The starting design was a 79-residue minibinder that laid one edge of its β-sheet alongside a strand of its target, a bilaterian CYTH domain-containing protein. Structures and effects on binding here are all a model's predictions, not measurements.

Target: MPRNVEIKARVSNLKEMTDKAQVLANDVGTVIQQEDTFFKVPNGRLKLRKLDTVLSAALGVRGTVKKSRQLIIFAQTKIHLDQVEGLGEFIELEVILRDDQTEEEGHLIVRDIMKTLGISNDDLLDCAYMDMLSNA

Starting binder: MTAKELLDLAIKILAEAGEIDPDSVTEKDIDKYSDDGYTIYAAYDTPKKDGRIARFTVGEAKSSKPKDKHSVQITFFKQ

The two are predicted to dock like this:
């Protein structure tokens, strides 16, 4: 699994952001449905992508994160355009580093893409979707 | 509960249900990577009874913002 640099940001208009990303990448992208189940554990977090009855019965369900994600690939960057049930609209940028690249170089790539797409530093988030659902 | 204890709990539950053999769990060599505010530093695979692979990824929070300091994620997939 390769090293990466990623950011997450709120988006005020997901359709407009999607259009910009599609133009940037010259690609319409692929839509993916994701559902992450979080289980009750004494400390830490345990999650499964999709539901599992064995884990649900043994632990109980803390909550779920349901999202519709459009994946657009631009060079070494995965652009994720997320509609998250109960939370709203988000973008994630995931730069996949080559072996000869540093994390600092990855941050510069992210910054350039943020500028091109009009993503403000004020919209950046450093928490998980499950945290936002729990404490919104 | 430590990250290892959380991992072992997930493995134990699935093993007791007959879904996996805990003695077949193997560590995968990975580079550290970022996911959802966590640095993922370890991965383990084991065959499931149904023919899929169960993958366990273990992570540590990158900052103080996440409520939970460690994370275990389970993925079931076909090889």

The binder's fourth strand, through H70, V72 and I74, paired backbone to backbone with target R45, K47 and R49. Its first helix set L6, A10, I13, L14 and A17 against a largely hydrophobic target surface that included V41, L46, V54, L55 and L59. Its first strand and the following loop ran past the target's N4, E6 and K8.

The first variant, L14→H, was predicted to be a large regression from the starting design, the initial incumbent. The leucine, on the binder's first helix, had rested against target L55, and with histidine the model could not place the binder reliably. A polar ring probably suited that greasy patch poorly.

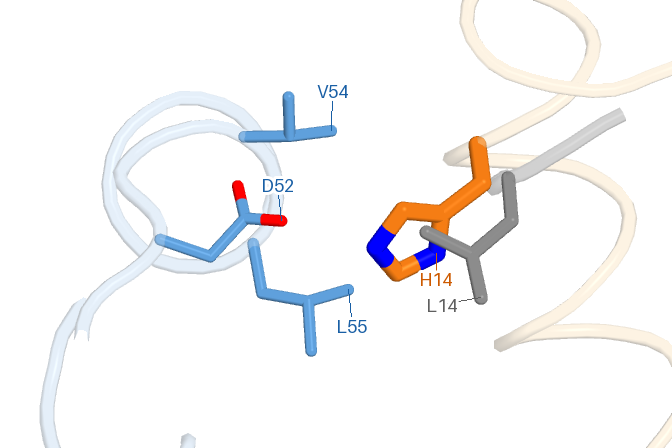
L14→H near target V54 and L55, with the old side chain gray, the new one orange and target residues blue. The close-ups each come from a single predicted structure, whose polar contacts are dashed; the description keeps to bonds found in a majority of the models.

For D36→E, the short version was essentially no change in predicted binding. In the loop after the first strand, the aspartate had formed salt bridges with target K8 and R45. Glutamate kept R45 and the backbone hydrogen bond to target E6, and traded K8 for K47. This basic cluster apparently accepted an acid of either length.

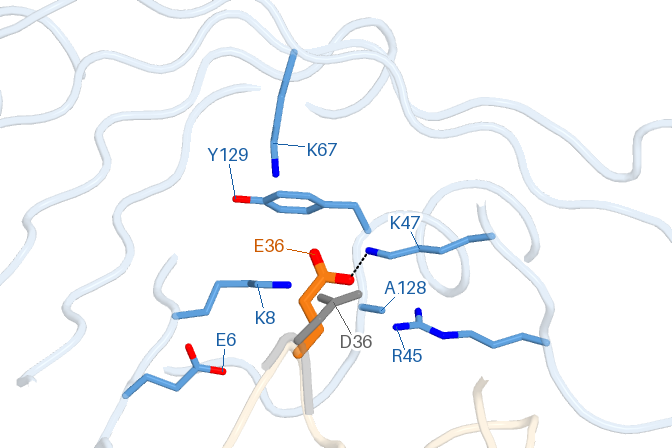
D36→E with target E6, K8, R45 and K47.

The D31→E variant's predicted affinity stayed about level with the incumbent's. This loop residue went from simply touching target R3 to forming a salt bridge with it, but also came near target D99, and binder R55 lost target M1. Attraction and repulsion may have roughly cancelled.

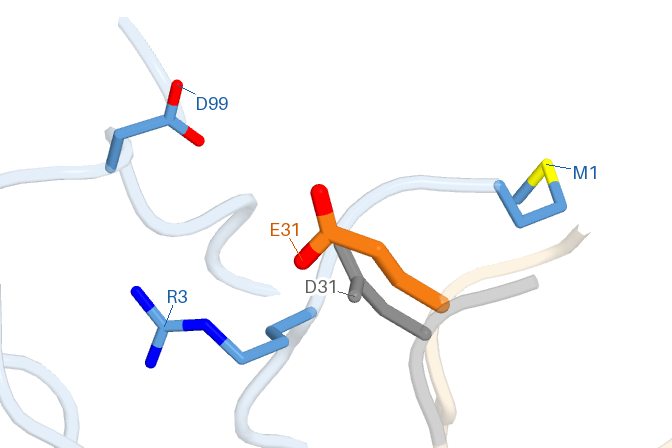
D31→E with target M1, R3 and D99.

Against the incumbent, S34→P was predicted to leave a poorer binder. The first-strand serine had hydrogen-bonded through its backbone to target N4, and the variant gave no trustworthy pose. Proline lacks an amide hydrogen and constrains the backbone, and either could have spoiled this strand's fit.

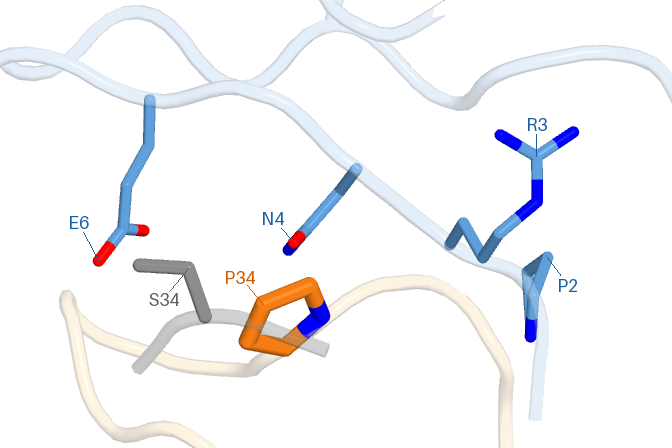
S34→P, laid onto the earlier design's pose, near target N4 and E6.

D36→T with F76→N came out as a predicted regression. Together they removed the acid facing target K8 and R45 and the fourth-strand ring lying against target L48. Both losses were plausibly costly, but with no dependable pose I could not separate them.

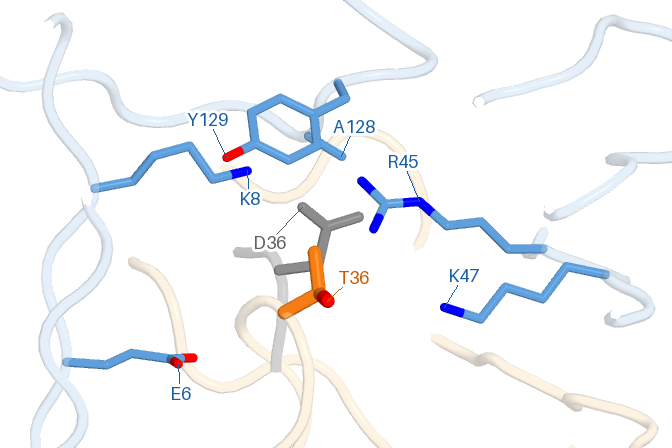
D36→T with target E6, K8, R45 and K47.

For L6→F with S71→M, the model predicted weaker binding. The helix leucine had sat against target V41 and G44, and the strand serine had hydrogen-bonded to target R45. No clear arrangement emerged, so crowding by the ring and loss of the hydroxyl both remained possible causes.

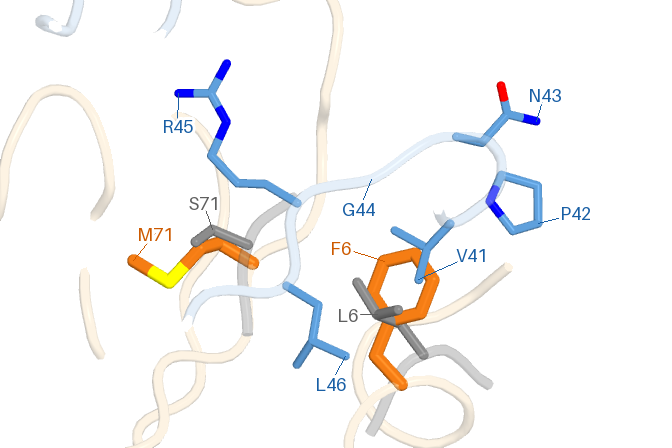
L6→F and S71→M near target V41, G44, R45 and L46.

With D36→L, predicted affinity sank below the incumbent's. Leucine offered no charge to target K8 and R45, and the docking became uncertain. Since glutamate had been tolerated here, the negative charge seemed to matter more than the exact shape.

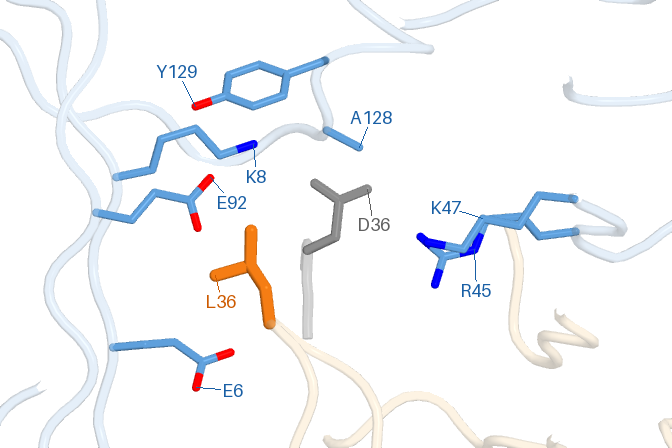
D36→L with target E6, K8, R45 and K47.

Q73→D was predicted to make a better binder, and it became the incumbent. On the fourth strand, glutamine had hydrogen-bonded to target K47, whereas aspartate formed salt bridges with both K47 and R45. Those side chains project from the same face of the target strand, so one carboxylate could probably satisfy both.

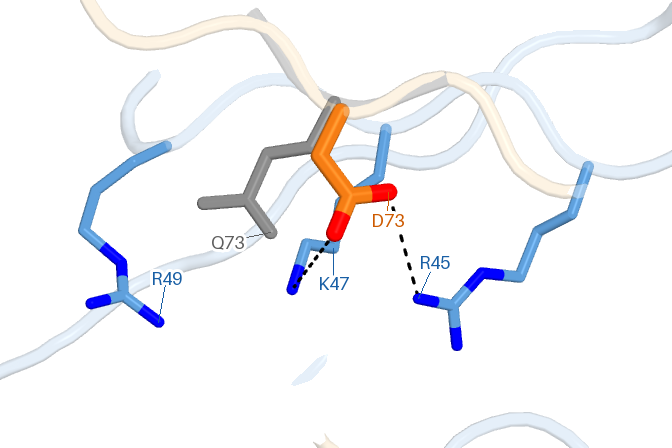
Q73→D with target R45, K47 and R49.

M1→T with S71→T was a predicted improvement, and both edits were carried forward. The binder's first residue gave up target P42 and found no steady partner. T71 kept the serine's hydrogen bond to target R45 and added a bond to its backbone, while binder T2 reached target N43 and binder L6 reached target L46. Threonine retains the hydroxyl and favors β-strands, a plausible advantage, though the pair shared the credit.

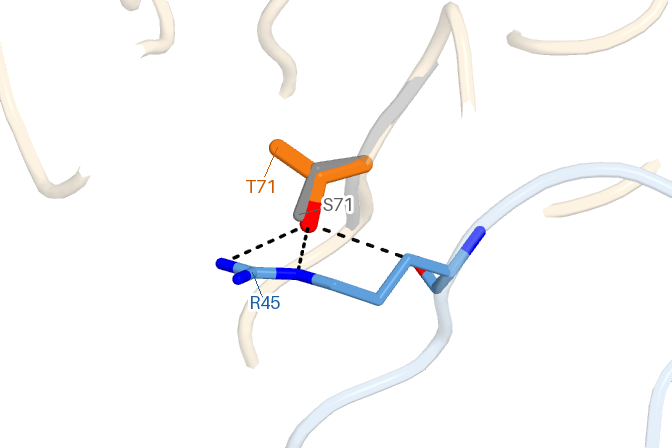
S71→T with target R45.

For K65→R with V72→K, predicted binding was much weaker. The loop lysine had touched target D126, and the valine had leaned on target L46 from the middle of the paired strand. No reliable pose emerged. I suspected the charge introduced beside L46 more than the conservative loop edit, but neither was tested alone.

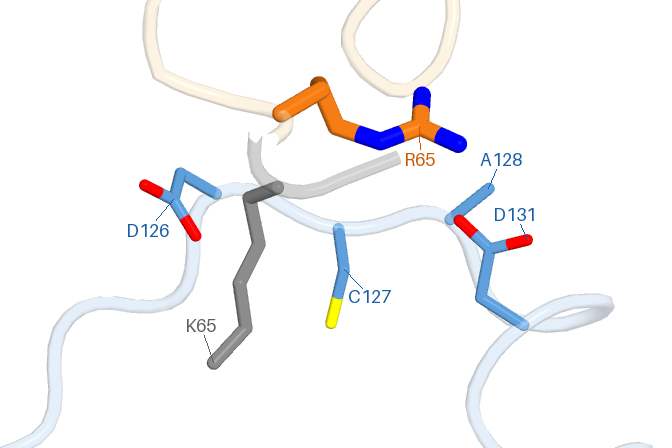
K65→R, laid onto the earlier design's pose, near target D126 and D131.

The variant combining S34→P and D35→A fell far below the incumbent in predicted affinity. The binder shifted: P34 lost the backbone bond to target N4 and only grazed target K78, A35 met target E94, and binder D36 lost its backbone bond to target E6. Removing D35's apparent repulsion with E6 did not rescue the proline, which again seemed to disrupt the first strand's fit.

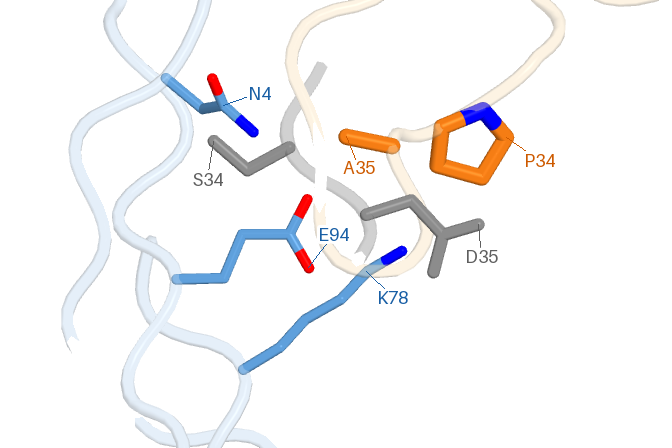
S34→P and D35→A, with the old binder laid onto the new pose, near target N4, K78 and E94.

E19→I was expected to leave a poorer binder than the incumbent. Isoleucine kept this loop's contact with target V54 and removed a like-charge approach to target D52, which looked favorable. Elsewhere, binder L6 lost target L46 and binder F76 lost target D52. The local contacts did not explain the result.

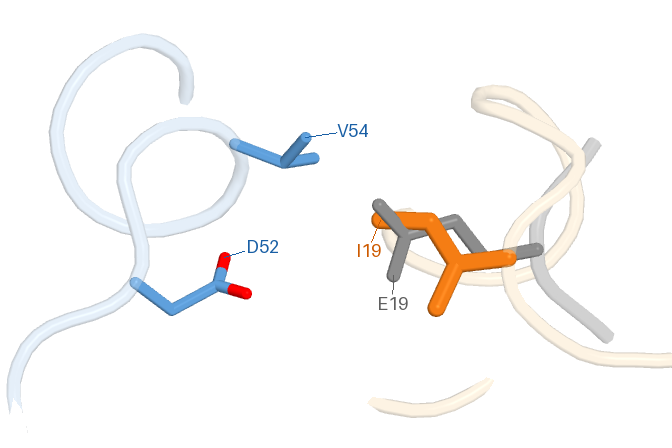
E19→I with target D52 and V54.

Y33→W with T71→D was a large predicted step back. The first-strand tyrosine had lain against target M1, but tryptophan only brushed target P2, R3 and N4. D71 replaced threonine's hydrogen bonds to target R45 with a salt bridge, while binder D73 lost its own bridge to that arginine. The acids may have competed, though the larger ring could also have been responsible.

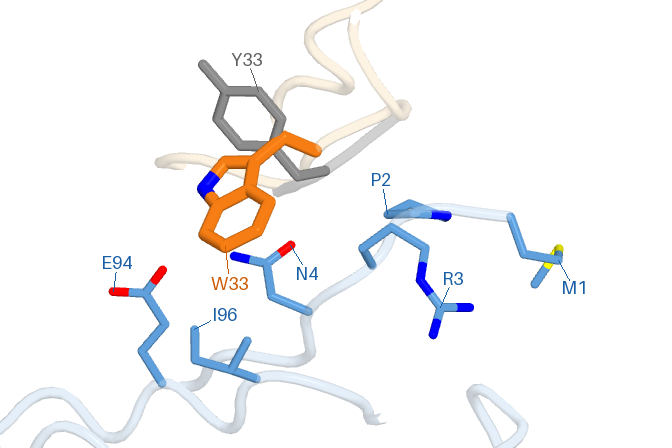
Y33→W with target M1, P2, R3 and N4.

S34→H with H70→F came out with better predicted binding, and this variant took over as incumbent. H34 kept the backbone bond to target N4, lay against N4 and E6, and added a hydrogen bond to target E103. F70 preserved the strand pairing with target R45 while its ring covered target N43 and G44. Each edit seemed to add contact without sacrificing backbone bonds, and I could not say which mattered more.

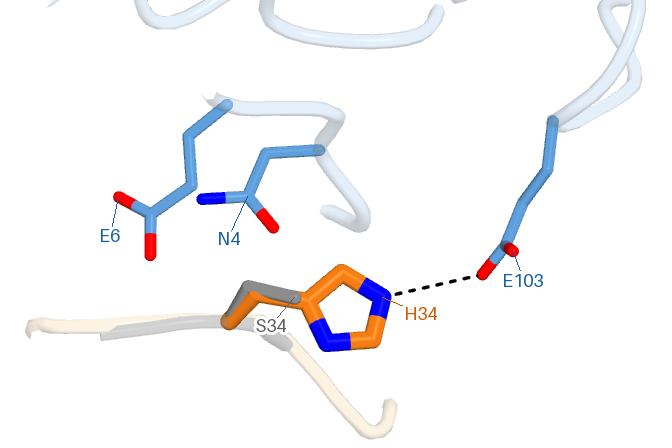
S34→H with target N4, E6 and E103.

Predicted affinity dropped far below the incumbent's for D36→T with D68→E. In its loop, E68 reproduced the aspartate's contacts, including the salt bridge to target R62. T36 lost the bridges to target K8 and R45, and binder H34 lost its backbone bond to target N4. That pointed toward position 36, consistent with the leucine result, without clearing E68.

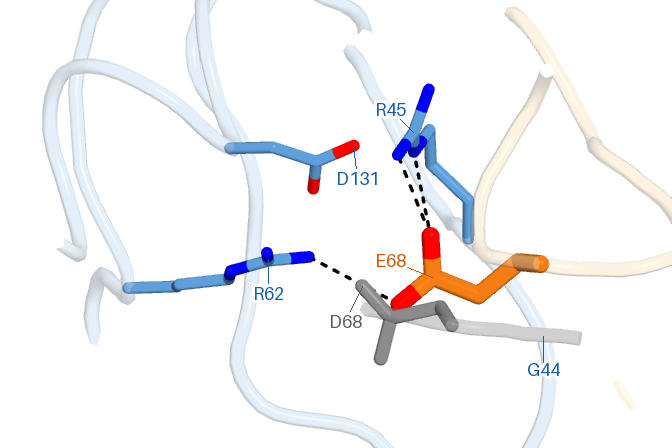
D68→E with target G44, R45, R62 and D131.

T71→S with F76→I was predicted to give a much poorer binder. Serine still hydrogen-bonded to target R45 but lost the bond to its backbone. Isoleucine hardly reached target L48 and no longer met target D52. The strand's modelled grip seemed to loosen at both ends, although the cost could not be apportioned.

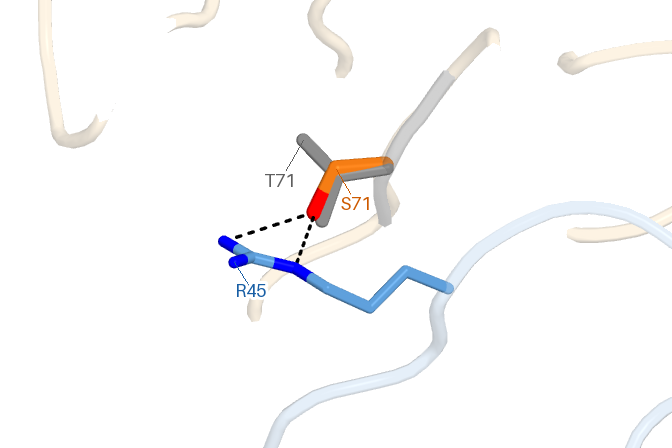
T71→S with target R45.

A17→V with D36→N registered as a large predicted regression. The valine touched target V54, as the helix alanine had. Asparagine hydrogen-bonded to target K8 but made no salt bridges, and binder K67 lost target D131 and S134. Because asparagine is nearly aspartate's shape, charge was again the natural suspect, though valine's extra bulk might have contributed.

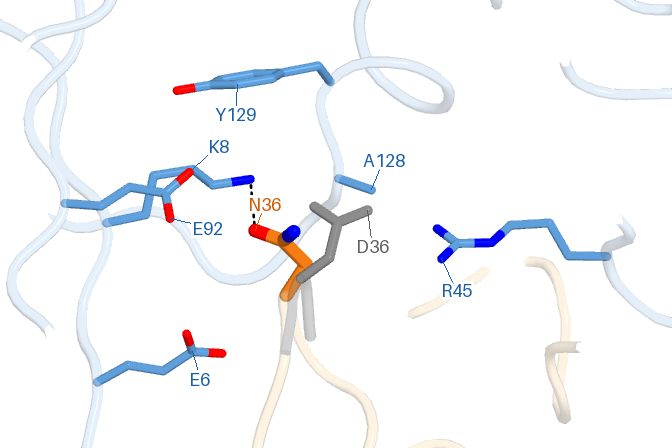
D36→N with target E6, K8, R45 and A128.

For F70→Y with D73→Y, the prediction was much worse binding. Y70 kept the strand pairing but no longer covered target N43 and G44. Y73 hydrogen-bonded to target R49 and gave up the salt bridges to target R45 and K47. That exchange probably undid the advantage of an acid here, with the lost ring contact perhaps adding to the cost.

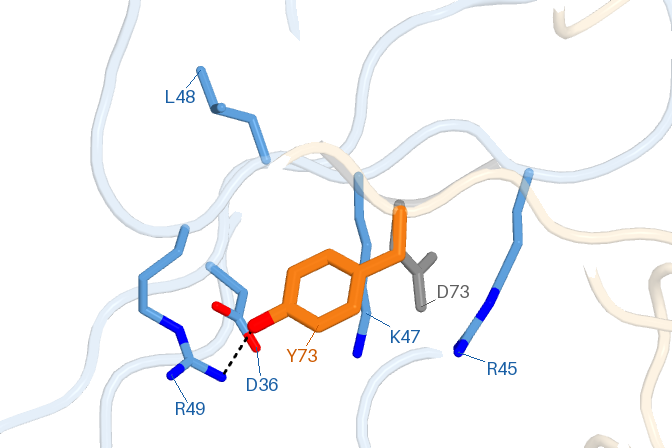
D73→Y with target R45, K47 and R49.

The T71→D and V72→M variant's predicted affinity lay far beneath the incumbent's. D71 again swapped hydrogen bonds for a salt bridge with target R45. M72 kept the strand pairing and the contact with target L46, but binder L6 lost target G44 and L46, and binder L14 lost target V54. The longer methionine may have nudged the helix away, though the edits were confounded.

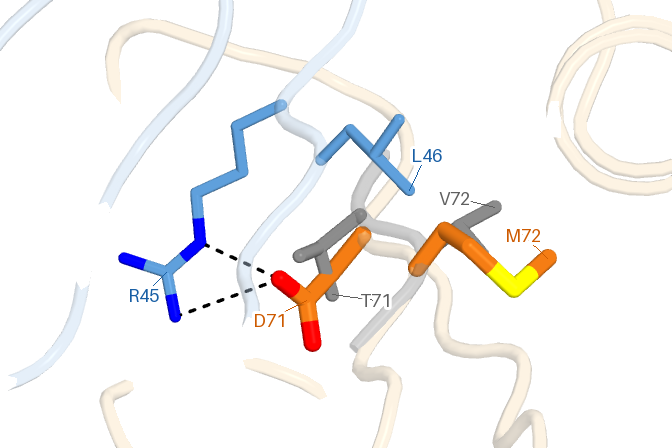
T71→D and V72→M with target R45 and L46.

The best design overall was the incumbent carrying M1→T, S34→H, H70→F, S71→T and Q73→D. It was predicted to bind far better than the start, with a confidently modelled interface.

Final binder: TTAKELLDLAIKILAEAGEIDPDSVTEKDIDKYHDDGYTIYAAYDTPKKDGRIARFTVGEAKSSKPKDKFTVDITFFKQ

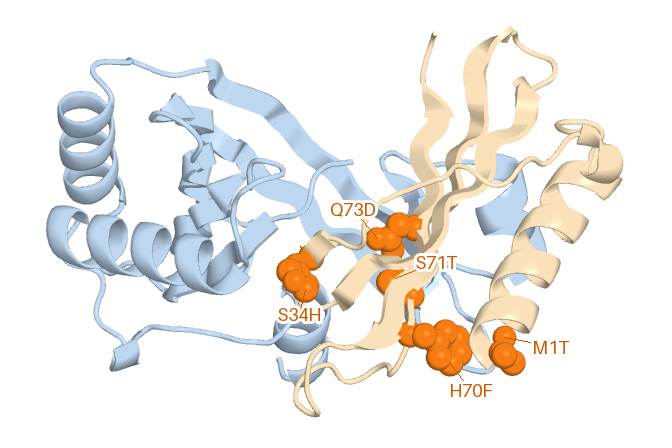
The final complex, with the target pale blue, the binder pale orange and side chains that differ from the start as orange spheres.

For this target, the predictions favored a binder strand paired with target R45 through R49, with side chains matched to each face. The basic face called for acids: aspartate at binder 73 for target R45 and K47, and aspartate or glutamate at binder 36 for the cluster around target K8 and R45. These positions, along with binder L14 against target L55, had the clearest support from single edits. On the hydrophobic face, the best design kept binder L6, I13, V72, I74 and F76 over target L46, L48 and the V54–L59 helix. Paired edits further favored threonine at binder 71, phenylalanine at 70 over target N43 and G44, and histidine at 34 reaching target E103.

The predictions argued against proline at binder 34, an uncharged residue at 36, histidine at 14 and isoleucine at 19. Less certainly, they disfavored aspartate at 71, a long or charged side chain at 72, and replacing the ring at 76. A new salt bridge alone did not assure a predicted gain; what it displaced and which charges lay nearby also seemed to count.